The binder covers a surface made of a helix and adjoining strands on a DUF3489 domain-containing protein from an uncultured Roseobacter species, possibly one domain of a larger protein. Exposed nonpolar side chains lie there among several arginines. The structures and binding outcomes described here are all computed, not measured.

Target: MTITHSSNQRTGVSGRARARPTRQAELRKLLARKSGASIAQIQKTFGWQPHTVRAAISAQRKSGSVIVRSKTDKGSMYRIVEESGSQ

Starting binder, a nanobody numbered sequentially along its chain: EVQLVESGGGLVQAGGSLRLSCAASGRTSSISAMGWFRQAPGKERTFVARIKWASGSTYYADSVKGRFTISRDNAKNTVYLQMNSLKPEDTAIYYCAAAGPGELEGVFEYWGQGTQVTVSS

Predicted structure:
Amino acid sequence: MTITHSSNQRTGVSGRARARPTRQAELRKLLARKSGASIAQIQKTFGWQPHTVRAAISAQRKSGSVIVRSKTDKGSMYRIVEESGSQ
Amino acid sequence: EVQLVESGGGLVQAGGSLRLSCAASGRTSSISAMGWFRQAPGKERTFVARIKWASGSTYYADSVKGRFTISRDNAKNTVYLQMNSLKPEDTAIYYCAAAGPGELEGVFEYWGQGTQVTVSS
Repeated sequence: MTITHSSNQRTGVSGRARARPTRQAELRKLLARKSGASIAQIQKTFGWQPHTVRAAISAQRKSGSVIVRSKTDKGSMYRIVEESGSQ
Repeated sequence: EVQLVESGGGLVQAGGSLRLSCAASGRTSSISAMGWFRQAPGKERTFVARIKWASGSTYYADSVKGRFTISRDNAKNTVYLQMNSLKPEDTAIYYCAAAGPGELEGVFEYWGQGTQVTVSS
């Protein structure tokens, strides 16, 4: 989803036409917090359904992030503990 | 359900070496990666190293690159952390972790009890 309407015709190559990185960057920041975030917290923050939240977390992992799950009284919390790629 | 048991911790002089082991049992066929994390007194748990089970691909935190080596023994369902050139700042409880299929594949969700490593100056 394009947030800013750029008047000049940057071609809609797949990277720019697919999704603006602002939501993924916000998700990464949320998950990098010391407390992490639950599925429910992410749903509330972004207005996403649970399957969209899970897909977005999976995308963070596939991009190279190391993600842990901790059980708390509030349910499962997911946290990025390392932003990594292959060596 | 996967159970993880660490061993090999202890007291060592700076510059020395230790090898940690972590044996996995239970539903080990669902493990996609294993790794090591550590927690120094008063600090949050931080990433050390991980190895992907299928590919053997390794990844290390910058603070341990060149000093620590993660490896595995498929027959024993065991992962190792060879720690060389130890420094006092490596003092921590070291936790073994495993990533399984769980709710999200590849997310670390199984944890051992931890093993203490103390590096004296």

The binder's CDR3 loop reaches target helix residues Arg54, Ile57 and Arg61, then runs along the strand from Val66 to Arg69, beside Tyr78. Binder framework residues Phe37, Phe47 and Trp111 rest on the strand's valines, while CDR2 lies near the target's tail. Each candidate is compared with its parent, the best design so far. Mutations are always in the binder.

The first candidate, Glu105→Asp in CDR3, is predicted to be neutral. Both residues make a backbone hydrogen bond with target Arg61, and shortening the side chain preserves the charge. The starting design remains the parent.

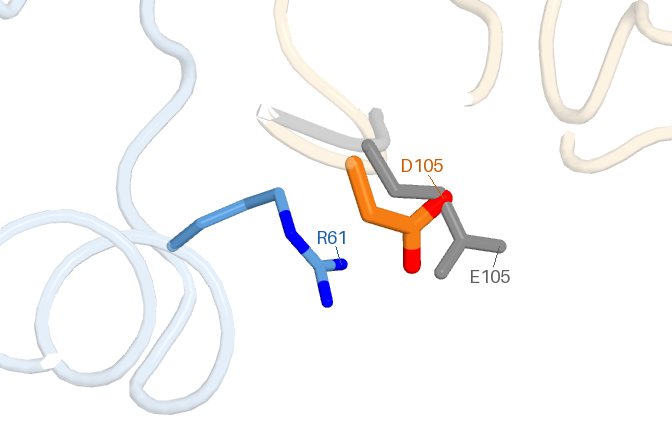
Glu105→Asp beside target Arg61, with the old side chain in gray, the new in orange and the target in blue. Each close-up shows one of several predicted models, with close polar atoms joined by dashes; a bond that most other predictions lack is treated as absent in the text.

Pairing Glu103→Asp with Leu104→Trp in CDR3 is predicted to weaken binding greatly. In the parent, Glu103 forms a salt bridge with target Arg54 and a hydrogen bond to Tyr78, while Leu104 nestles against target Arg54, Ile57 and Tyr78. The candidate cannot be placed reliably. Aspartate may be too short, tryptophan too bulky, or both.

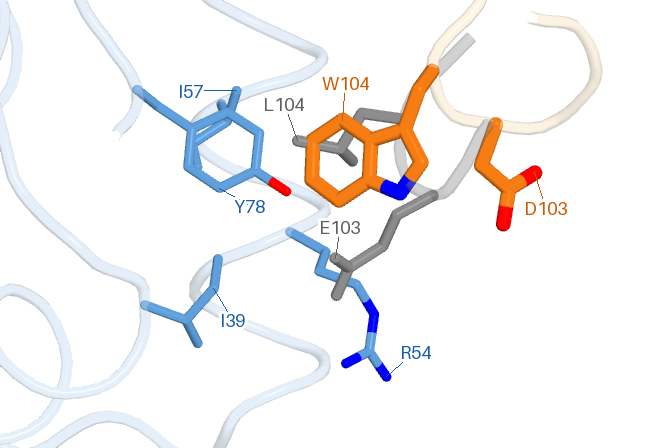
Glu103→Asp and Leu104→Trp near target Ile39, Arg54, Ile57 and Tyr78.

Tyr59→Met in CDR2, with Glu105→Ser and Phe108→Ile in CDR3, is predicted to be beneficial. Tyr59 lay against target Glu82, Ser84 and Gln87; methionine keeps Glu82 and reaches Val66, a plausible partner for a flexible, nonpolar chain. Ser105 retains the bond to Arg61. Ile108 gives up target Val66 but keeps Val68 and the backbone hydrogen bonds with Ile67 and Arg69. The credit cannot be divided, and all three mutations pass into the new parent.

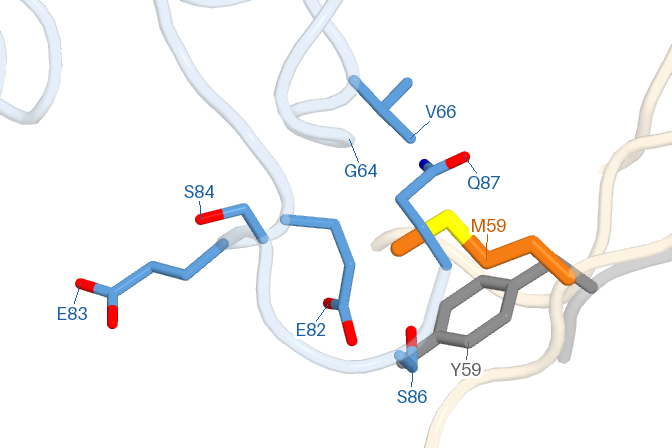
Tyr59→Met near target Val66, Glu82, Ser84 and Gln87.

Next come Val107→Gly and Ile108→Thr, together predicted to be strongly deleterious. No dependable binding arrangement emerges. Val107 had fitted against target Ile67, Val68, Arg69 and Tyr78, and glycine removes that side chain while loosening the backbone. Threonine puts a hydroxyl where Ile108 met Val68. Either could undermine the pairing with the target strand.

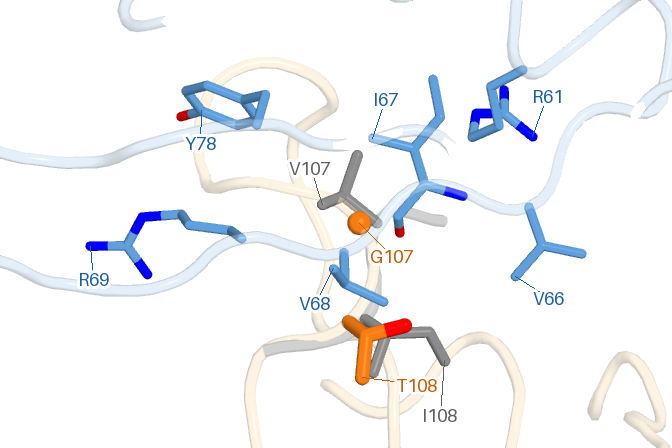
Val107→Gly and Ile108→Thr, overlaid on the parent's pose beside target Ile67, Val68, Arg69 and Tyr78.

A candidate combining Lys52→Arg in CDR2 with Ser105→Asp and Ile108→Tyr is predicted to weaken binding. Lys52 had no stable target contact, whereas arginine brings its positive charge close to target Arg61, which probably costs something. Asp105 and Tyr108 preserve the backbone bonds, and the tyrosine adds contact with Val66, but Glu103 loses its salt bridge to Arg54. The parent stays.

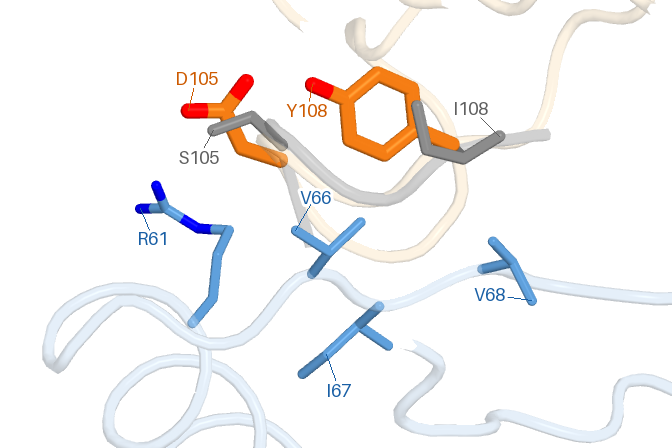
Ser105→Asp and Ile108→Tyr beside target Arg61, Val66, Ile67 and Val68.

With Thr58→Asp in CDR2 and Ser105→Asp, binding is predicted to strengthen. Neither residue at binder position 58 holds a steady contact, and position 105 keeps its bond to Arg61. Met59 gains target Glu83 and Ser84, although the Glu103 salt bridge drops out here too. Extra negative charge may suit this arginine-rich surface, but the contacts give no clear explanation. This candidate becomes the parent.

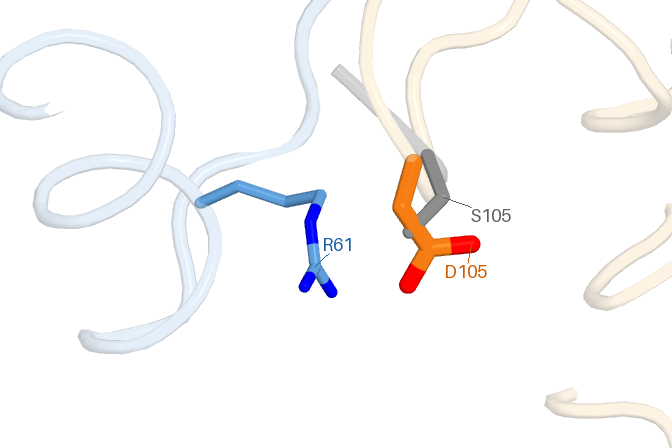
Ser105→Asp next to target Arg61.

Asp105→Asn alone is predicted to be highly deleterious. The backbone hydrogen bond with target Arg61 survives, so the contacts do not account for the drop. Losing a negative charge near arginine could matter in this parent, yet uncharged serine served in an earlier one, so charge is no absolute requirement.

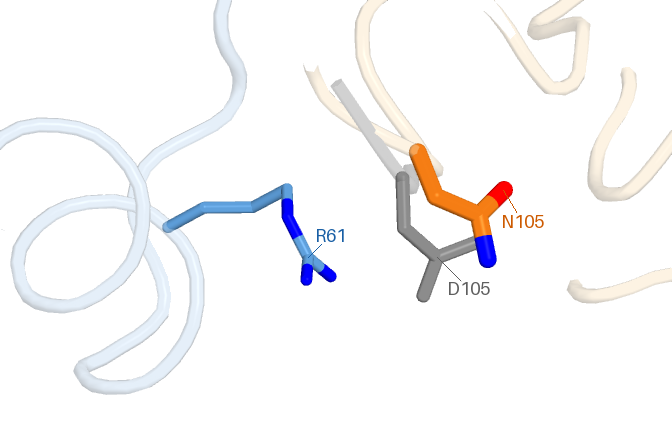
Asp105→Asn next to target Arg61.

The single mutation Leu104→Ile is predicted to strengthen binding. Isoleucine keeps target Arg54, Ile57 and Tyr78 and adds Ser58 on the helix, while Met59 lets go of Glu83. The two side chains are equal in size, so branching closer to the backbone probably gives a better fit. Ile104 is carried forward, in a parent where the Glu103 salt bridge is present again.

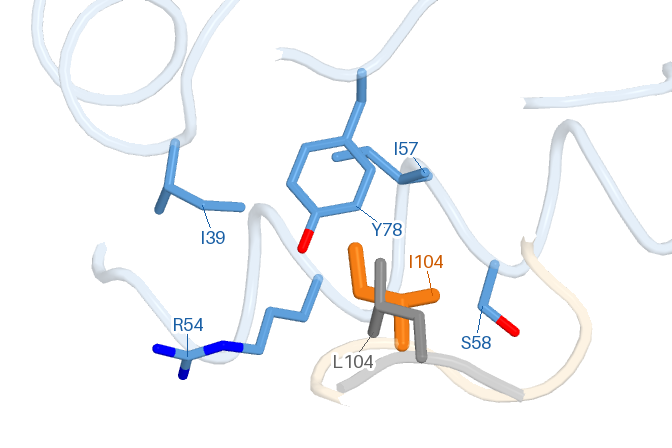
Leu104→Ile among target Ile39, Arg54, Ile57, Ser58 and Tyr78.

For Glu103→Ile with Ile104→Glu, the prediction is much weaker binding. The model finds no convincing placement. This swap removes the carboxylate that paired with target Arg54 and Tyr78, and puts one where a hydrocarbon lay against Ile57. The loop's net charge is unchanged, which suggests that the location of charged and nonpolar groups matters.

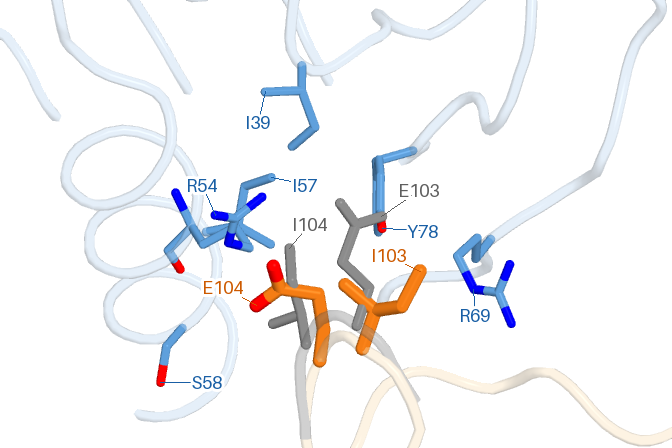
Glu103→Ile and Ile104→Glu near target Arg54, Ile57, Ser58 and Tyr78.

Ile104→Gly is predicted to be severely deleterious. The packing between the target's helix and Tyr78 disappears, leaving only a glancing contact with target Ser58. The binder shifts, Glu103 loses its hydrogen bond to Tyr78, and Met59 leaves Glu82. The side chain at 104 therefore seems to anchor more than its own neighborhood.

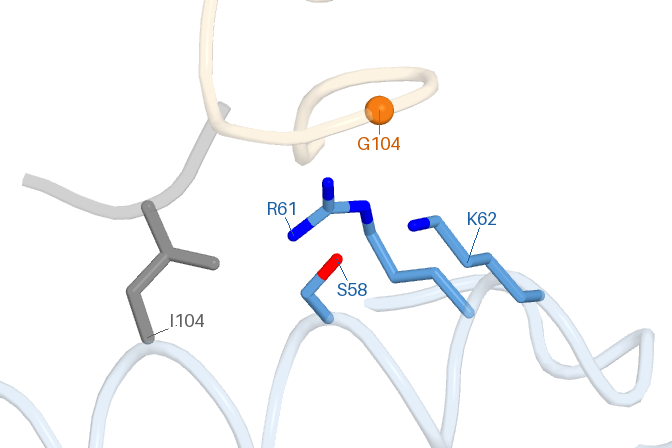
Ile104→Gly near target Ser58, Arg61 and Lys62, with the parent overlaid on the candidate's pose.

Together, Met59→Tyr, Ile104→Leu and Val107→Ile are predicted to weaken binding substantially. Tyr59 keeps target Glu82 but loses Val66 and Ser84, and Leu104 loses target Ser58. Ile107 touches the same residues as valine. The return to leucine probably contributes, given the earlier single mutation, but the effect of the extra carbon at 107 is unresolved.

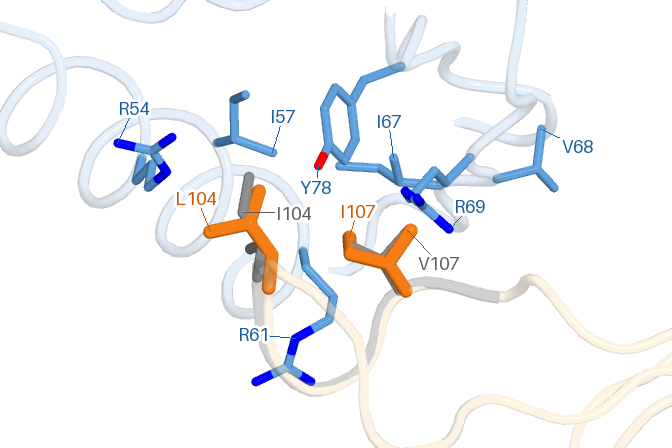
Ile104→Leu and Val107→Ile near target Arg54, Ile57, Val68 and Tyr78.

Another candidate carries Asp58→Thr and Glu103→Gly, and is predicted to be strongly deleterious. Asp58 only brushed target Gln87, and threonine makes no lasting contact. Gly103 merely grazes Arg54, with neither the salt bridge nor the hydrogen bond to Tyr78. That is the more visible loss, although both mutations remove a negative charge.

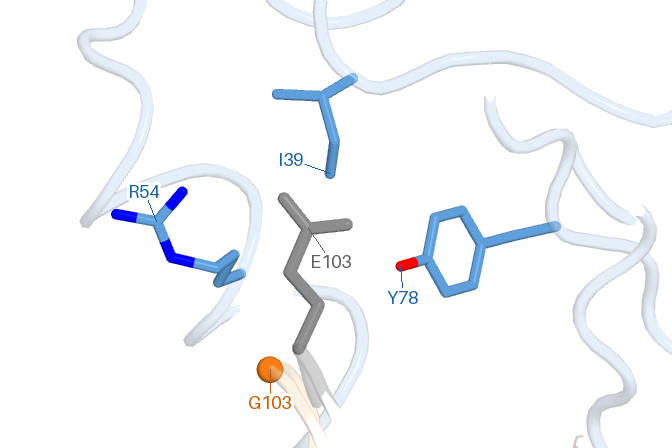
Glu103→Gly near target Ile39, Arg54 and Tyr78.

Binding is predicted to weaken sharply when Ile104→Leu accompanies Gly106→Ser in CDR3. The binder has no reliable position on the target. Leucine was compatible with a defined complex in earlier designs, so suspicion falls on serine or the combination. Gly106 scarcely contacts target Arg61, but may allow a backbone shape that other residues adopt less easily.

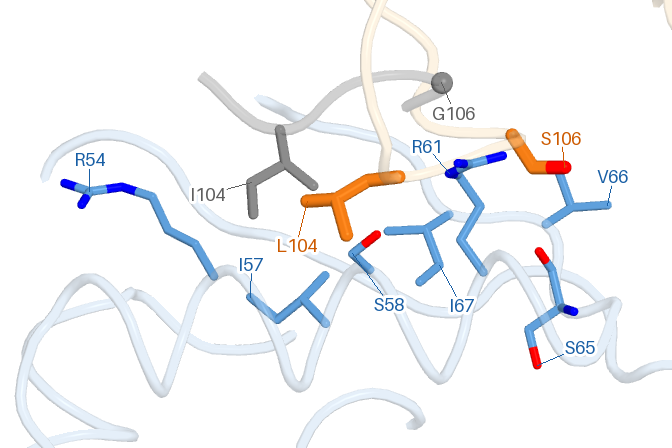
Ile104→Leu and Gly106→Ser, overlaid on the parent's pose near target Arg54, Ile57, Ser58 and Arg61.

The triple mutation Asp105→Leu, Gly106→Leu and Val107→Ser is predicted to be very deleterious. Here too the placement is uncertain. The candidate removes an acid near target Arg61, replaces the flexible glycine, and offers a small polar group where valine met Ile67, Val68 and Tyr78. Any of these could be responsible.

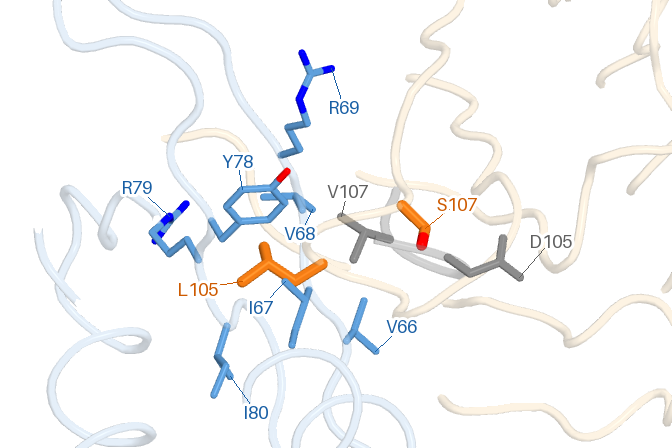
Asp105→Leu and Val107→Ser, overlaid on the parent's pose near target Ile67, Val68, Arg69 and Tyr78.

On its own, Gly106→Gln is predicted to weaken binding. Glutamine lies against target Arg61 and hydrogen-bonds to it, where glycine hardly touched, so the new contacts do not explain the result. Strain in the loop may outweigh them.

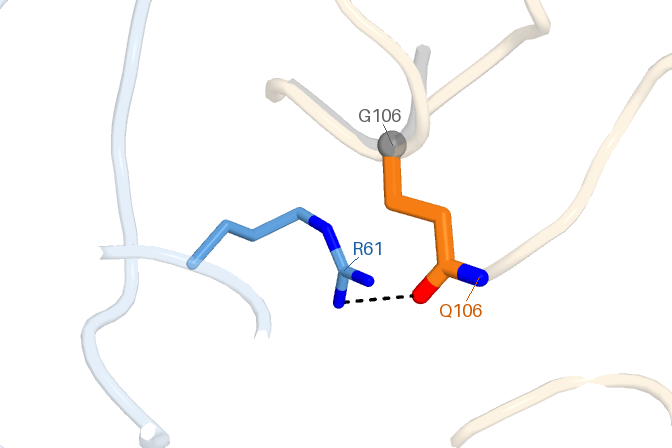
Gly106→Gln beside target Arg61.

Combining Asp58→Thr, Glu103→Gly and Ile104→Pro is predicted to weaken binding greatly. Thr58 again has no steady partner, and Gly103 abandons target Arg54 and Tyr78 for a faint contact with Arg61. Pro104 makes a backbone hydrogen bond with target Ser58 in place of isoleucine's packing, and Val107 loses Val68 and Arg69. The first two mutations already fared badly together, so proline's share is unclear.

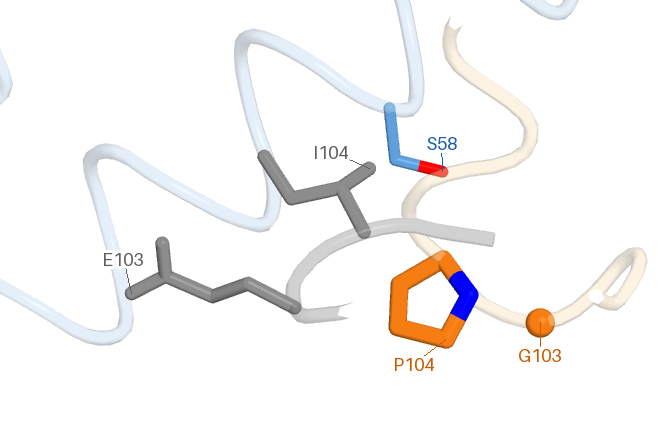
Glu103→Gly and Ile104→Pro near target Ser58, with the parent overlaid on the candidate's pose.

The best design overall carries Thr58→Asp, Tyr59→Met, Leu104→Ile, Glu105→Asp and Phe108→Ile. It is predicted to bind much more strongly than the starting nanobody, with moderate confidence in the modelled interface.

Final sequence: EVQLVESGGGLVQAGGSLRLSCAASGRTSSISAMGWFRQAPGKERTFVARIKWASGSDMYADSVKGRFTISRDNAKNTVYLQMNSLKPEDTAIYYCAAAGPGEIDGVIEYWGQGTQVTVSS

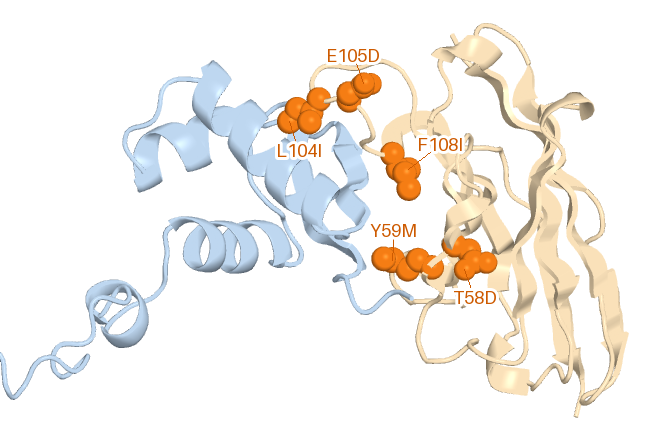
The final complex, with the target in pale blue, the binder in pale orange and the side chains that differ from the start as orange spheres.

For this target, the predictions favor a CDR3 that grips both helix and strand. The best-supported choices are isoleucine at binder position 104, between the target's helix and Tyr78, aspartate over asparagine at 105, and glycine at 106. Evidence from combined mutations also favors glutamate at 103, facing target Arg54 and Tyr78, and branched nonpolar residues at 107 and 108, along the strand. In CDR2, it favors Asp58 and a flexible Met59 reaching target Val66. Binder Phe37, Phe47 and Trp111 cover the strand's valines, and Glu44 and Glu109 pair with target Lys34 and Arg69, though none of these is varied here. The predictions argue against stripping the side chains from 103, 104 or 107, putting charge or great bulk at 104, adding a side chain at 106, or bringing positive charge near target Arg61.